# Reading a nanobody interface on pullulanase, mutation by mutation

A tryptophan in a loop is the landmark of this site on pullulanase from Salinimonas. Around it lie acidic side chains, a short helix carrying a proline and a tyrosine, and a scattering of other hydrophobic residues. The binder is a 117-residue nanobody. Every structure and binding outcome described here comes from computation, and none from experiment.

Target sequence: MAGCSSSSVVNQLPGMNSSPSIEFSKLYLRGVFNWWEASAPYRLNEGDEGWYTDIELIADGQPYDFKVSDKVWTPAQTCGAKYQGQHVVALDTVFLVCGSDAQNLQFTPTTTDTYRFTFASASGNEIRLTITRTPD

Starting nanobody: QVQLVESGGGLVQAGGSLRLSCAASGITVRLYLMAWYRQDPGKQRALVARIFLGGKTDYDDSVKGRFTISRDNAKNTVHLQMNSLKPEDTAVYYCNARYYRSREEYWGQGTQVTVSS

Predicted structure:
């Protein structure tokens, strides 16, 4: 492989042409809460409304930075905010960009609780995220 | 000020059991990723088991089904129940704590586990 430098950075444009489809079954929720690791407890699980994982978050007044990605941070399998520090509000649907320009999302829980992060396909080259509180 | 004190190690015959305990002071284990690591002579420490906030657990494949990590928030302790011990489990075992929002990390002094054939 000759040292092809791909310095082209494509970010945050709605309606971009197709990229490789997202392999949700290989994705992990990665963020401050697990030191950005691809650890088994944070792998996405298939459910009725999309691919999800449930995590406990401590409500200490500070946001949690996060993304979703595979074990090796493959750019096309790394999804996040269209701009740095985009805050996710519980119950709202947020559309994520997948690519090397994906930025950190932020979520600030209002109570210490278990939260479900649900990811699903969206039109174009985006995926969608909803964060909900999970009942005991 | 922060201390993690391991206990429960020792000499045991193959097939036996040990229960390691890690008593924490200066931190509350509820707010930390708690883990047990092992160190073989001449090698770097390797993860054995860890327990995340909310109670999810993760194990090295070599111990899955034989070892169980648990946390007692009321007593501020973490345990490693080690069953069906094998000679290859012989190592120094270390308790480790990592804060959920930073690189803050603490280690215990280690406890020797020796499994004789």

Numbering runs sequentially along each chain, with no antibody scheme applied. At the start, the nanobody's CDR3 meets that tryptophan, target Trp35, and reaches across to target Asp60 and Tyr64. CDR2 covers the target's helix at Pro41 and Tyr42, while CDR1 contacts target Trp35, Glu56 and Ile58. Each design is built from and compared with the best one so far, called the parent.

## 1. p.Thr57Gln

The predicted verdict on p.Thr57Gln is essentially unchanged binding. Thr57, in CDR2, only grazes target Pro41, and the longer glutamine does the same. Its amide could form hydrogen bonds but finds no partner on the target. The starting nanobody remains the parent.

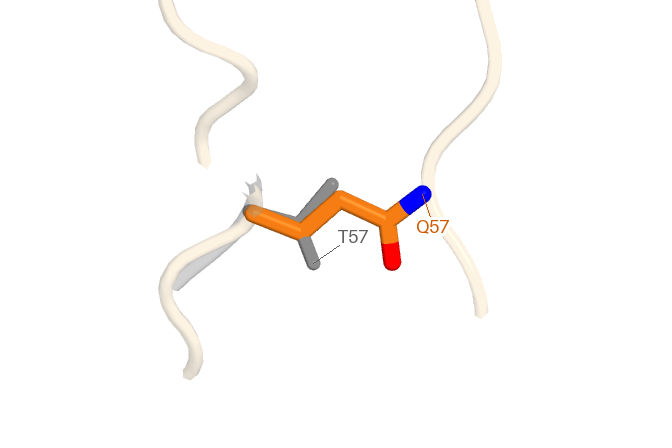
Close-up of p.Thr57Gln, with the old side chain in gray and the new one in orange; target residues are blue in these views, though none is near enough to appear here. Dashes in these pictures mark polar contacts in a single prediction; only those that persist from model to model count as bonds in the text.

## 2. p.Arg101Tyr

Once p.Arg101Tyr is made, the binder is expected to grip the target far more loosely than the parent does. Arg101, in CDR3, does several jobs. It forms a salt bridge with target Asp60, hydrogen bonds to the backbone of target Gln62 and Pro63, and lies against target Val32, Gln62 and Tyr64.

The tyrosine variant cannot be placed reliably on the target, so its contacts are unknown. A neutral, rigid ring is probably a poor substitute for a flexible chain tipped with a positive charge and several hydrogen bond donors. Arginine stays.

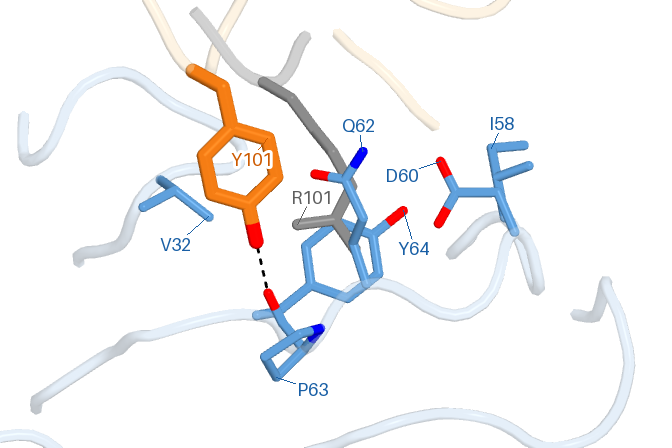
Close-up of p.Arg101Tyr with target Val32, Ile58, Asp60, Gln62, Pro63 and Tyr64.

## 3. p.Arg50Ala

For the p.Arg50Ala variant, predicted affinity stays about level with the parent's. Alanine gives up the salt bridge between this CDR2 position and target Glu37 and makes no lasting contact of its own.

Other contacts shift. Binder Leu33 trades target Trp35 for Asn34, binder Phe52 picks up target Ser39, and binder Asp58 gains target Ala40, while binder Lys56 loses a hydrogen bond to target Thr53. The gains may offset the losses, or the bridge may be dispensable because binder Arg98 also pairs with target Glu37. The mutation is not kept.

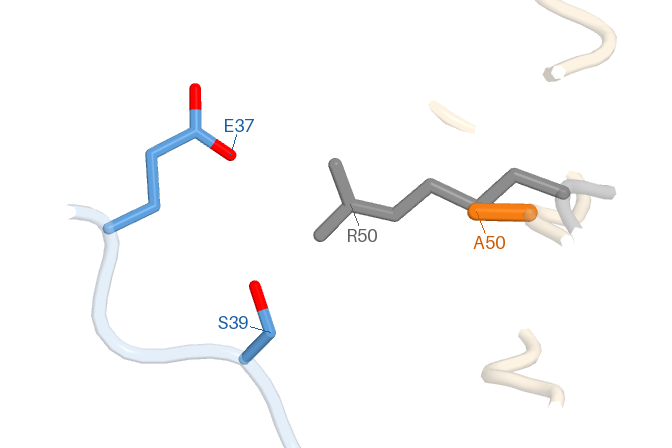
Close-up of p.Arg50Ala with target Glu37 and Ser39.

## 4. p.Leu33Val

For the p.Leu33Val variant, computed binding affinity improves greatly. This CDR1 residue rests against target Trp35 both before and after, so the contacts alone do not explain the gain. Valine is one carbon smaller and branches closer to the backbone, which may let it sit beside the bulky indole ring with less crowding. This design becomes the parent.

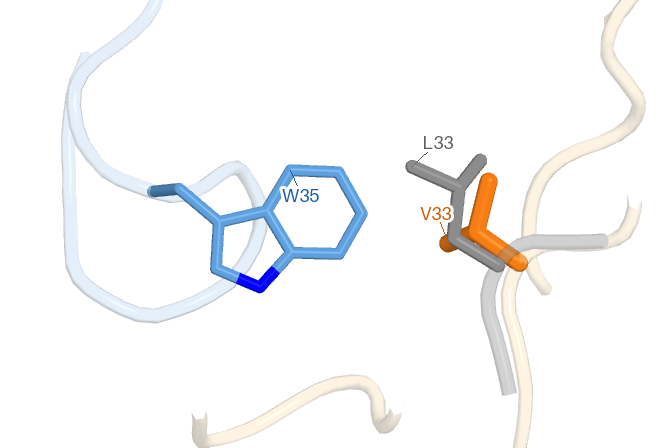
Close-up of p.Leu33Val with target Trp35.

## 5. p.Arg101Leu

Modelled binding strength for the p.Arg101Leu variant is far lower than for the parent. Leucine could in principle mimic the hydrocarbon stem of the arginine, which lies among target Val32, Asp60, Gln62 and Tyr64. It cannot supply the salt bridge to target Asp60 or side-chain hydrogen bonds to the neighboring backbone. No dependable bound arrangement emerges, suggesting that hydrophobic bulk is not enough here. The parent stands.

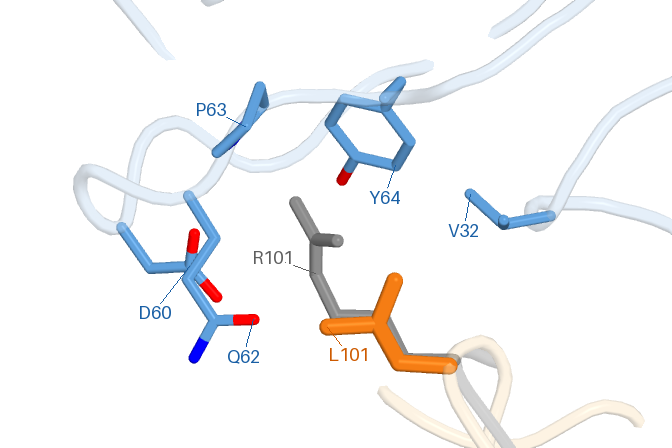
Close-up of p.Arg101Leu with target Val32, Asp60, Gln62, Pro63 and Tyr64.

## 6. p.Asp58Thr/p.Arg101Asn

The pair p.Asp58Thr/p.Arg101Asn, within the nanobody's binding region, is predicted to strongly disfavor binding. In the parent, CDR2's Asp58 leans on target Pro41, and binder Arg101 engages the target loop around Asp60. The variant's position on the target is too uncertain to read new contacts.

Asparagine can donate hydrogen bonds, but it is short and uncharged. Designs 2 and 5 make the loss of arginine a plausible cause, although the threonine's share cannot be separated. Neither mutation is carried forward.

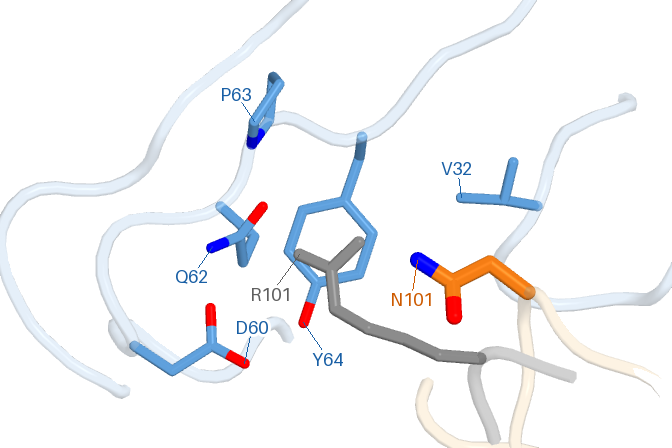
Close-up of p.Arg101Asn with target Val32, Asp60, Gln62, Pro63 and Tyr64.

## 7. p.Tyr99His

The computed verdict on p.Tyr99His is improved binding. Tyr99, in CDR3, hydrogen bonds to target Trp35 through its backbone, whereas the smaller histidine only brushes that residue. Binder Ser102 also loses its backbone hydrogen bond to target Trp35. Meanwhile, binder Arg101 gains a hydrogen bond to target Tyr64 and gives up its close packing against target Asp60, though the salt bridge remains.

These exchanges offer no clear explanation, but the smaller ring may let CDR3 settle more comfortably. His99 joins Val33 in the new parent.

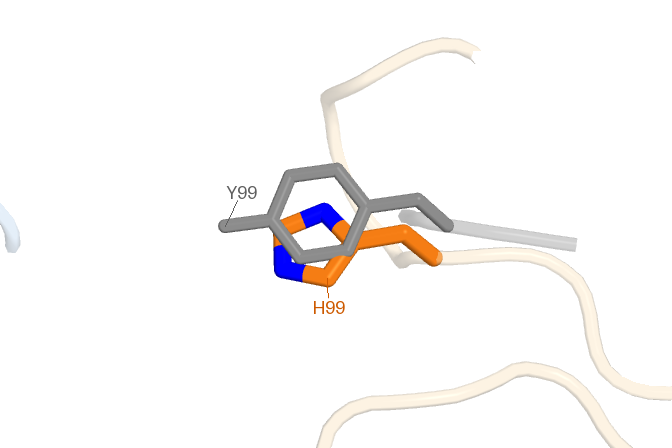
Close-up of p.Tyr99His, with no target residue near enough to be drawn.

## 8. p.Asp58Gly

Once p.Asp58Gly is made, the binder is predicted to hold the target more loosely than the parent does. The aspartate sits against target Pro41 in the short helix, and glycine, with no side chain, keeps no consistent contact. Even a charged residue can provide useful packing surface. Losing that surface, perhaps along with some backbone stiffness in CDR2, probably accounts for the decline. Asp58 is retained.

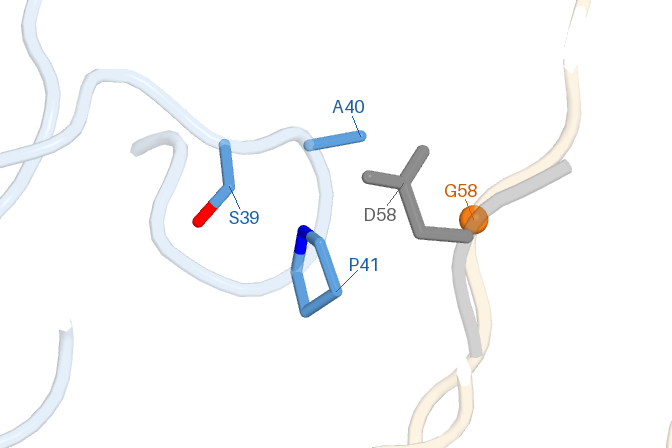
Close-up of p.Asp58Gly with target Ser39, Ala40 and Pro41.

## 9. p.Tyr100Arg

For the p.Tyr100Arg variant, expected affinity falls steeply relative to the parent. Tyr100, in CDR3, nestles against target Ile58 and Tyr64 and hydrogen bonds to target Asp60. Arginine keeps the isoleucine contact and forms a salt bridge with the aspartate, but loses target Tyr64. Binder His99 also gains a backbone hydrogen bond to target Trp35.

The new polar contacts apparently cannot replace the fit of an aromatic ring. Target Asp60 is also already paired with binder Arg101, so a second positive charge may add little. The parent is unchanged.

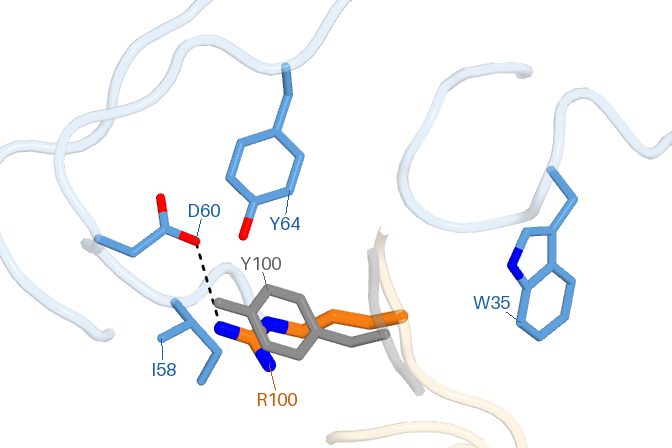
Close-up of p.Tyr100Arg with target Trp35, Ile58, Asp60 and Tyr64.

## 10. p.Val29Ser/p.Val33Leu

For the p.Val29Ser/p.Val33Leu variant, predicted binding affinity declines sharply. Both mutations lie in CDR1. Binder Val29 has no persistent contact with the target, and serine there just skims target Ile58. At binder position 33, leucine meets target Trp35 as valine does.

The contacts reveal little. Restoring leucine undoes the large predicted gain of design 4, which makes it a likely contributor, but a polar serine could also unsettle the loop. Both valines stay.

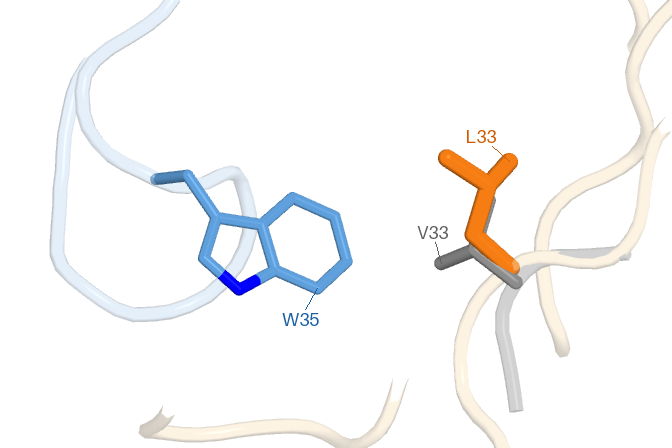
Close-up of p.Val33Leu with target Trp35.

## 11. p.Phe52Thr/p.Ser102Tyr

Predicted binding strength for the p.Phe52Thr/p.Ser102Tyr variant is higher than for the parent. In CDR2, the small threonine preserves phenylalanine's contacts with target Pro41 and Tyr42. In CDR3, where serine hardly reaches target Trp35, tyrosine makes a backbone hydrogen bond to it and adds a hydrogen bond to target Gln62.

Elsewhere, binder Asp58 gains contact with target Ala40, binder Arg101 with target Val32, and binder His99 forms a backbone hydrogen bond to target Trp35. Binder Val33 loses touch with that tryptophan, and binder Arg101 drops its hydrogen bond to target Tyr64. The tyrosine's longer reach may help, as may reduced bulk over the helix, but neither mutation is tested alone. Both enter the new parent.

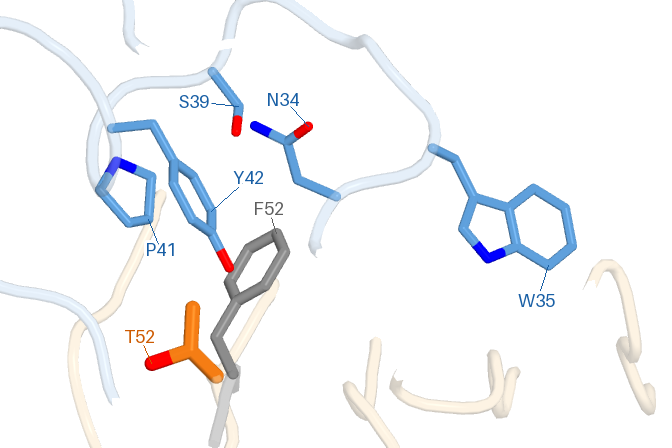
Close-up of p.Phe52Thr with target Asn34, Trp35, Ser39, Pro41 and Tyr42.

## 12. p.Arg30Ala/p.Leu53Met

Placing p.Arg30Ala/p.Leu53Met in the binding loops is computed to disfavor binding. Alanine removes CDR1's salt bridge to target Glu56 and offers no stable contact in return. In CDR2, Leu53 fits against target Glu56 and Ile58, while the more flexible methionine meets them only lightly. Both mutations thin out the same patch, so either or both could be responsible. Neither is kept.

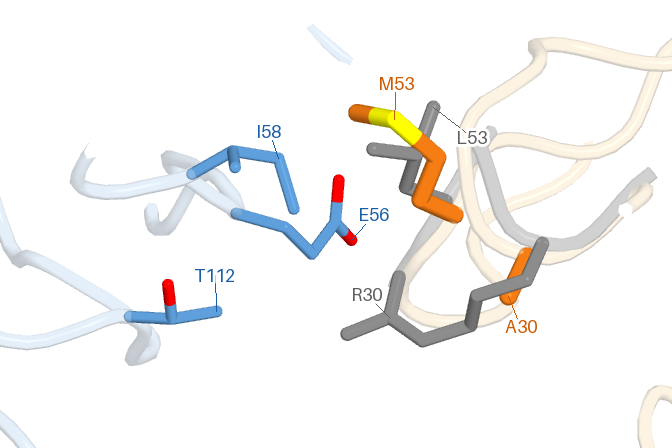
Close-up of p.Arg30Ala/p.Leu53Met with target Glu56, Ile58 and Thr112.

## 13. p.Thr57Ala

The modelled verdict on p.Thr57Ala is binding about equal to the parent's. Alanine, like threonine, makes only glancing contact with target Pro41. Together with the glutamine in design 1, this suggests that the side chain here contributes little, whether longer or shorter. The parent keeps Thr57.

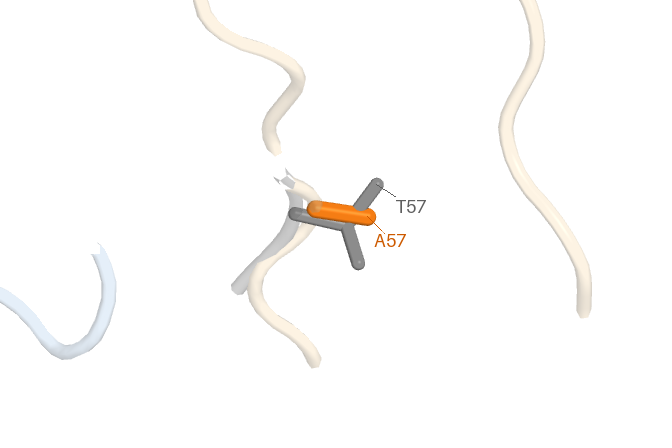
Close-up of p.Thr57Ala, with no target residue close enough to show.

## 14. p.Leu53Ile/p.Asp58Tyr

Once p.Leu53Ile/p.Asp58Tyr is made, the binder is expected to grip far more loosely than the parent. Both CDR2 positions keep their partners: isoleucine contacts target Glu56 and Ile58, and tyrosine contacts target Ala40 and Pro41.

The differences appear around them. Binder Thr52 gains a hydrogen bond to target Glu56 but loses target Tyr42, binder Arg30 loses its salt bridge to target Glu56, and binder Tyr100 no longer presses against target Asp60. The altered branching or the large new ring may nudge the nanobody out of register. Both mutations are dropped.

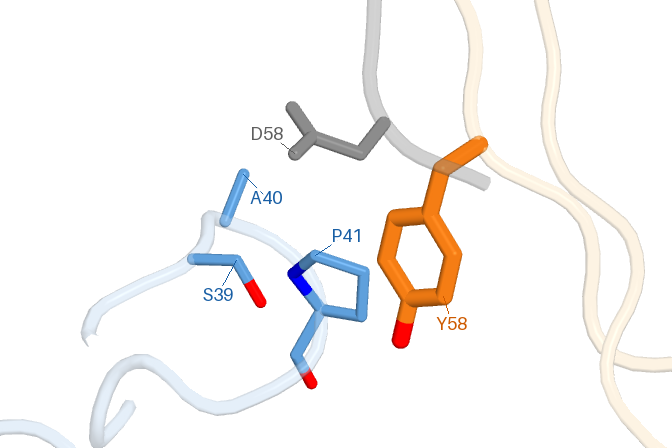
Close-up of p.Asp58Tyr with target Ser39, Ala40 and Pro41.

## 15. p.Leu31Trp

For the p.Leu31Trp variant, computed affinity falls relative to the parent. Either side chain at this CDR1 position makes hydrophobic contact with target Ile58, so the larger ring wins no new partner. Binder Tyr100, which shares that isoleucine, loses its packing against target Asp60, hinting that the tryptophan crowds it. Leucine stays.

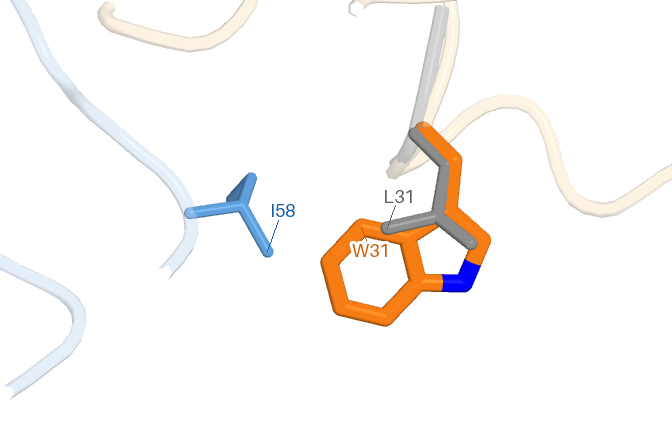
Close-up of p.Leu31Trp with target Ile58.

## 16. p.Thr52Ile/p.Arg101Met

For the p.Thr52Ile/p.Arg101Met variant, modelled binding affinity declines greatly. Isoleucine covers target Pro41 and Tyr42 as threonine does. Methionine retains arginine's packing with target Val32, Gln62 and Tyr64 and adds a backbone hydrogen bond to target Trp35. However, it loses the salt bridge to target Asp60 and the hydrogen bonds to the backbone of target Gln62 and Pro63.

Binder Tyr100 also lets go of target Asp60, hydrogen bonding to target Tyr64 instead, and binder Arg50 loses its bridge to target Glu37. The two mutations are not separated, but the result fits the idea that binder position 101 needs arginine's charged tip. The parent stands.

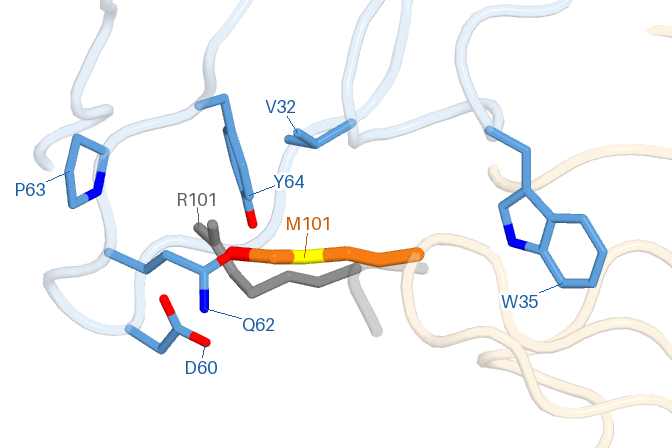
Close-up of p.Arg101Met with target Val32, Trp35, Asp60, Gln62, Pro63 and Tyr64.

## The resulting nanobody

The best overall is design 11, which carries p.Leu33Val/p.Phe52Thr/p.Tyr99His/p.Ser102Tyr. It is predicted to bind far better than the starting nanobody, and its interface is modelled with confidence.

Final sequence: QVQLVESGGGLVQAGGSLRLSCAASGITVRLYVMAWYRQDPGKQRALVARITLGGKTDYDDSVKGRFTISRDNAKNTVHLQMNSLKPEDTAVYYCNARHYRYREEYWGQGTQVTVSS

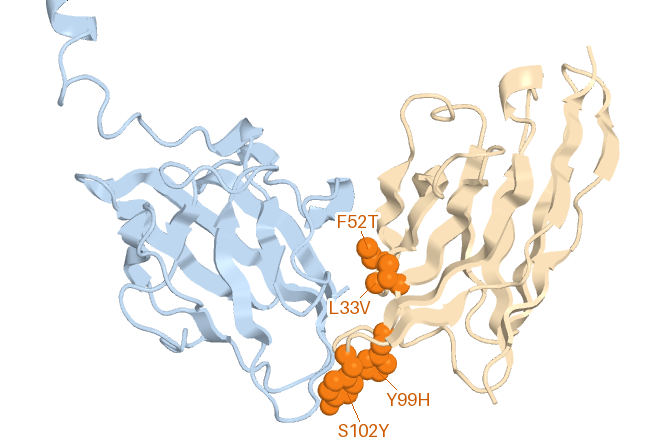
The whole final complex, with the target in pale blue, the binder in pale orange and the side chains that differ from the start as orange spheres.

## What this target wants from a binder

Above all, the predictions favor an aromatic ring followed by a positive charge in CDR3. Binder Tyr100 spans target Ile58, Asp60 and Tyr64, while binder Arg101 pairs with that aspartate and hydrogen bonds to the nearby backbone. Target Trp35 is held by the backbone of binder His99 and Tyr102 and by contacts with binder Arg98, Arg103 and Glu105.

In CDR1 and CDR2, the predictions lean toward modest side chains: valine over leucine at binder position 33, leucine over tryptophan at 31, and threonine at 52 when accompanied by Tyr102. They also support keeping binder Asp58 against the target's helix, and binder Arg30 and Leu53 together at target Glu56. Binder position 57 tolerates both substitutions tried, and binder Arg50 appears dispensable in the starting design.

The changes to avoid, by these predictions, are replacing binder Arg101, trading the ring of binder Tyr100 for another charge, stripping binder position 58 to glycine and adding bulk at binder position 31.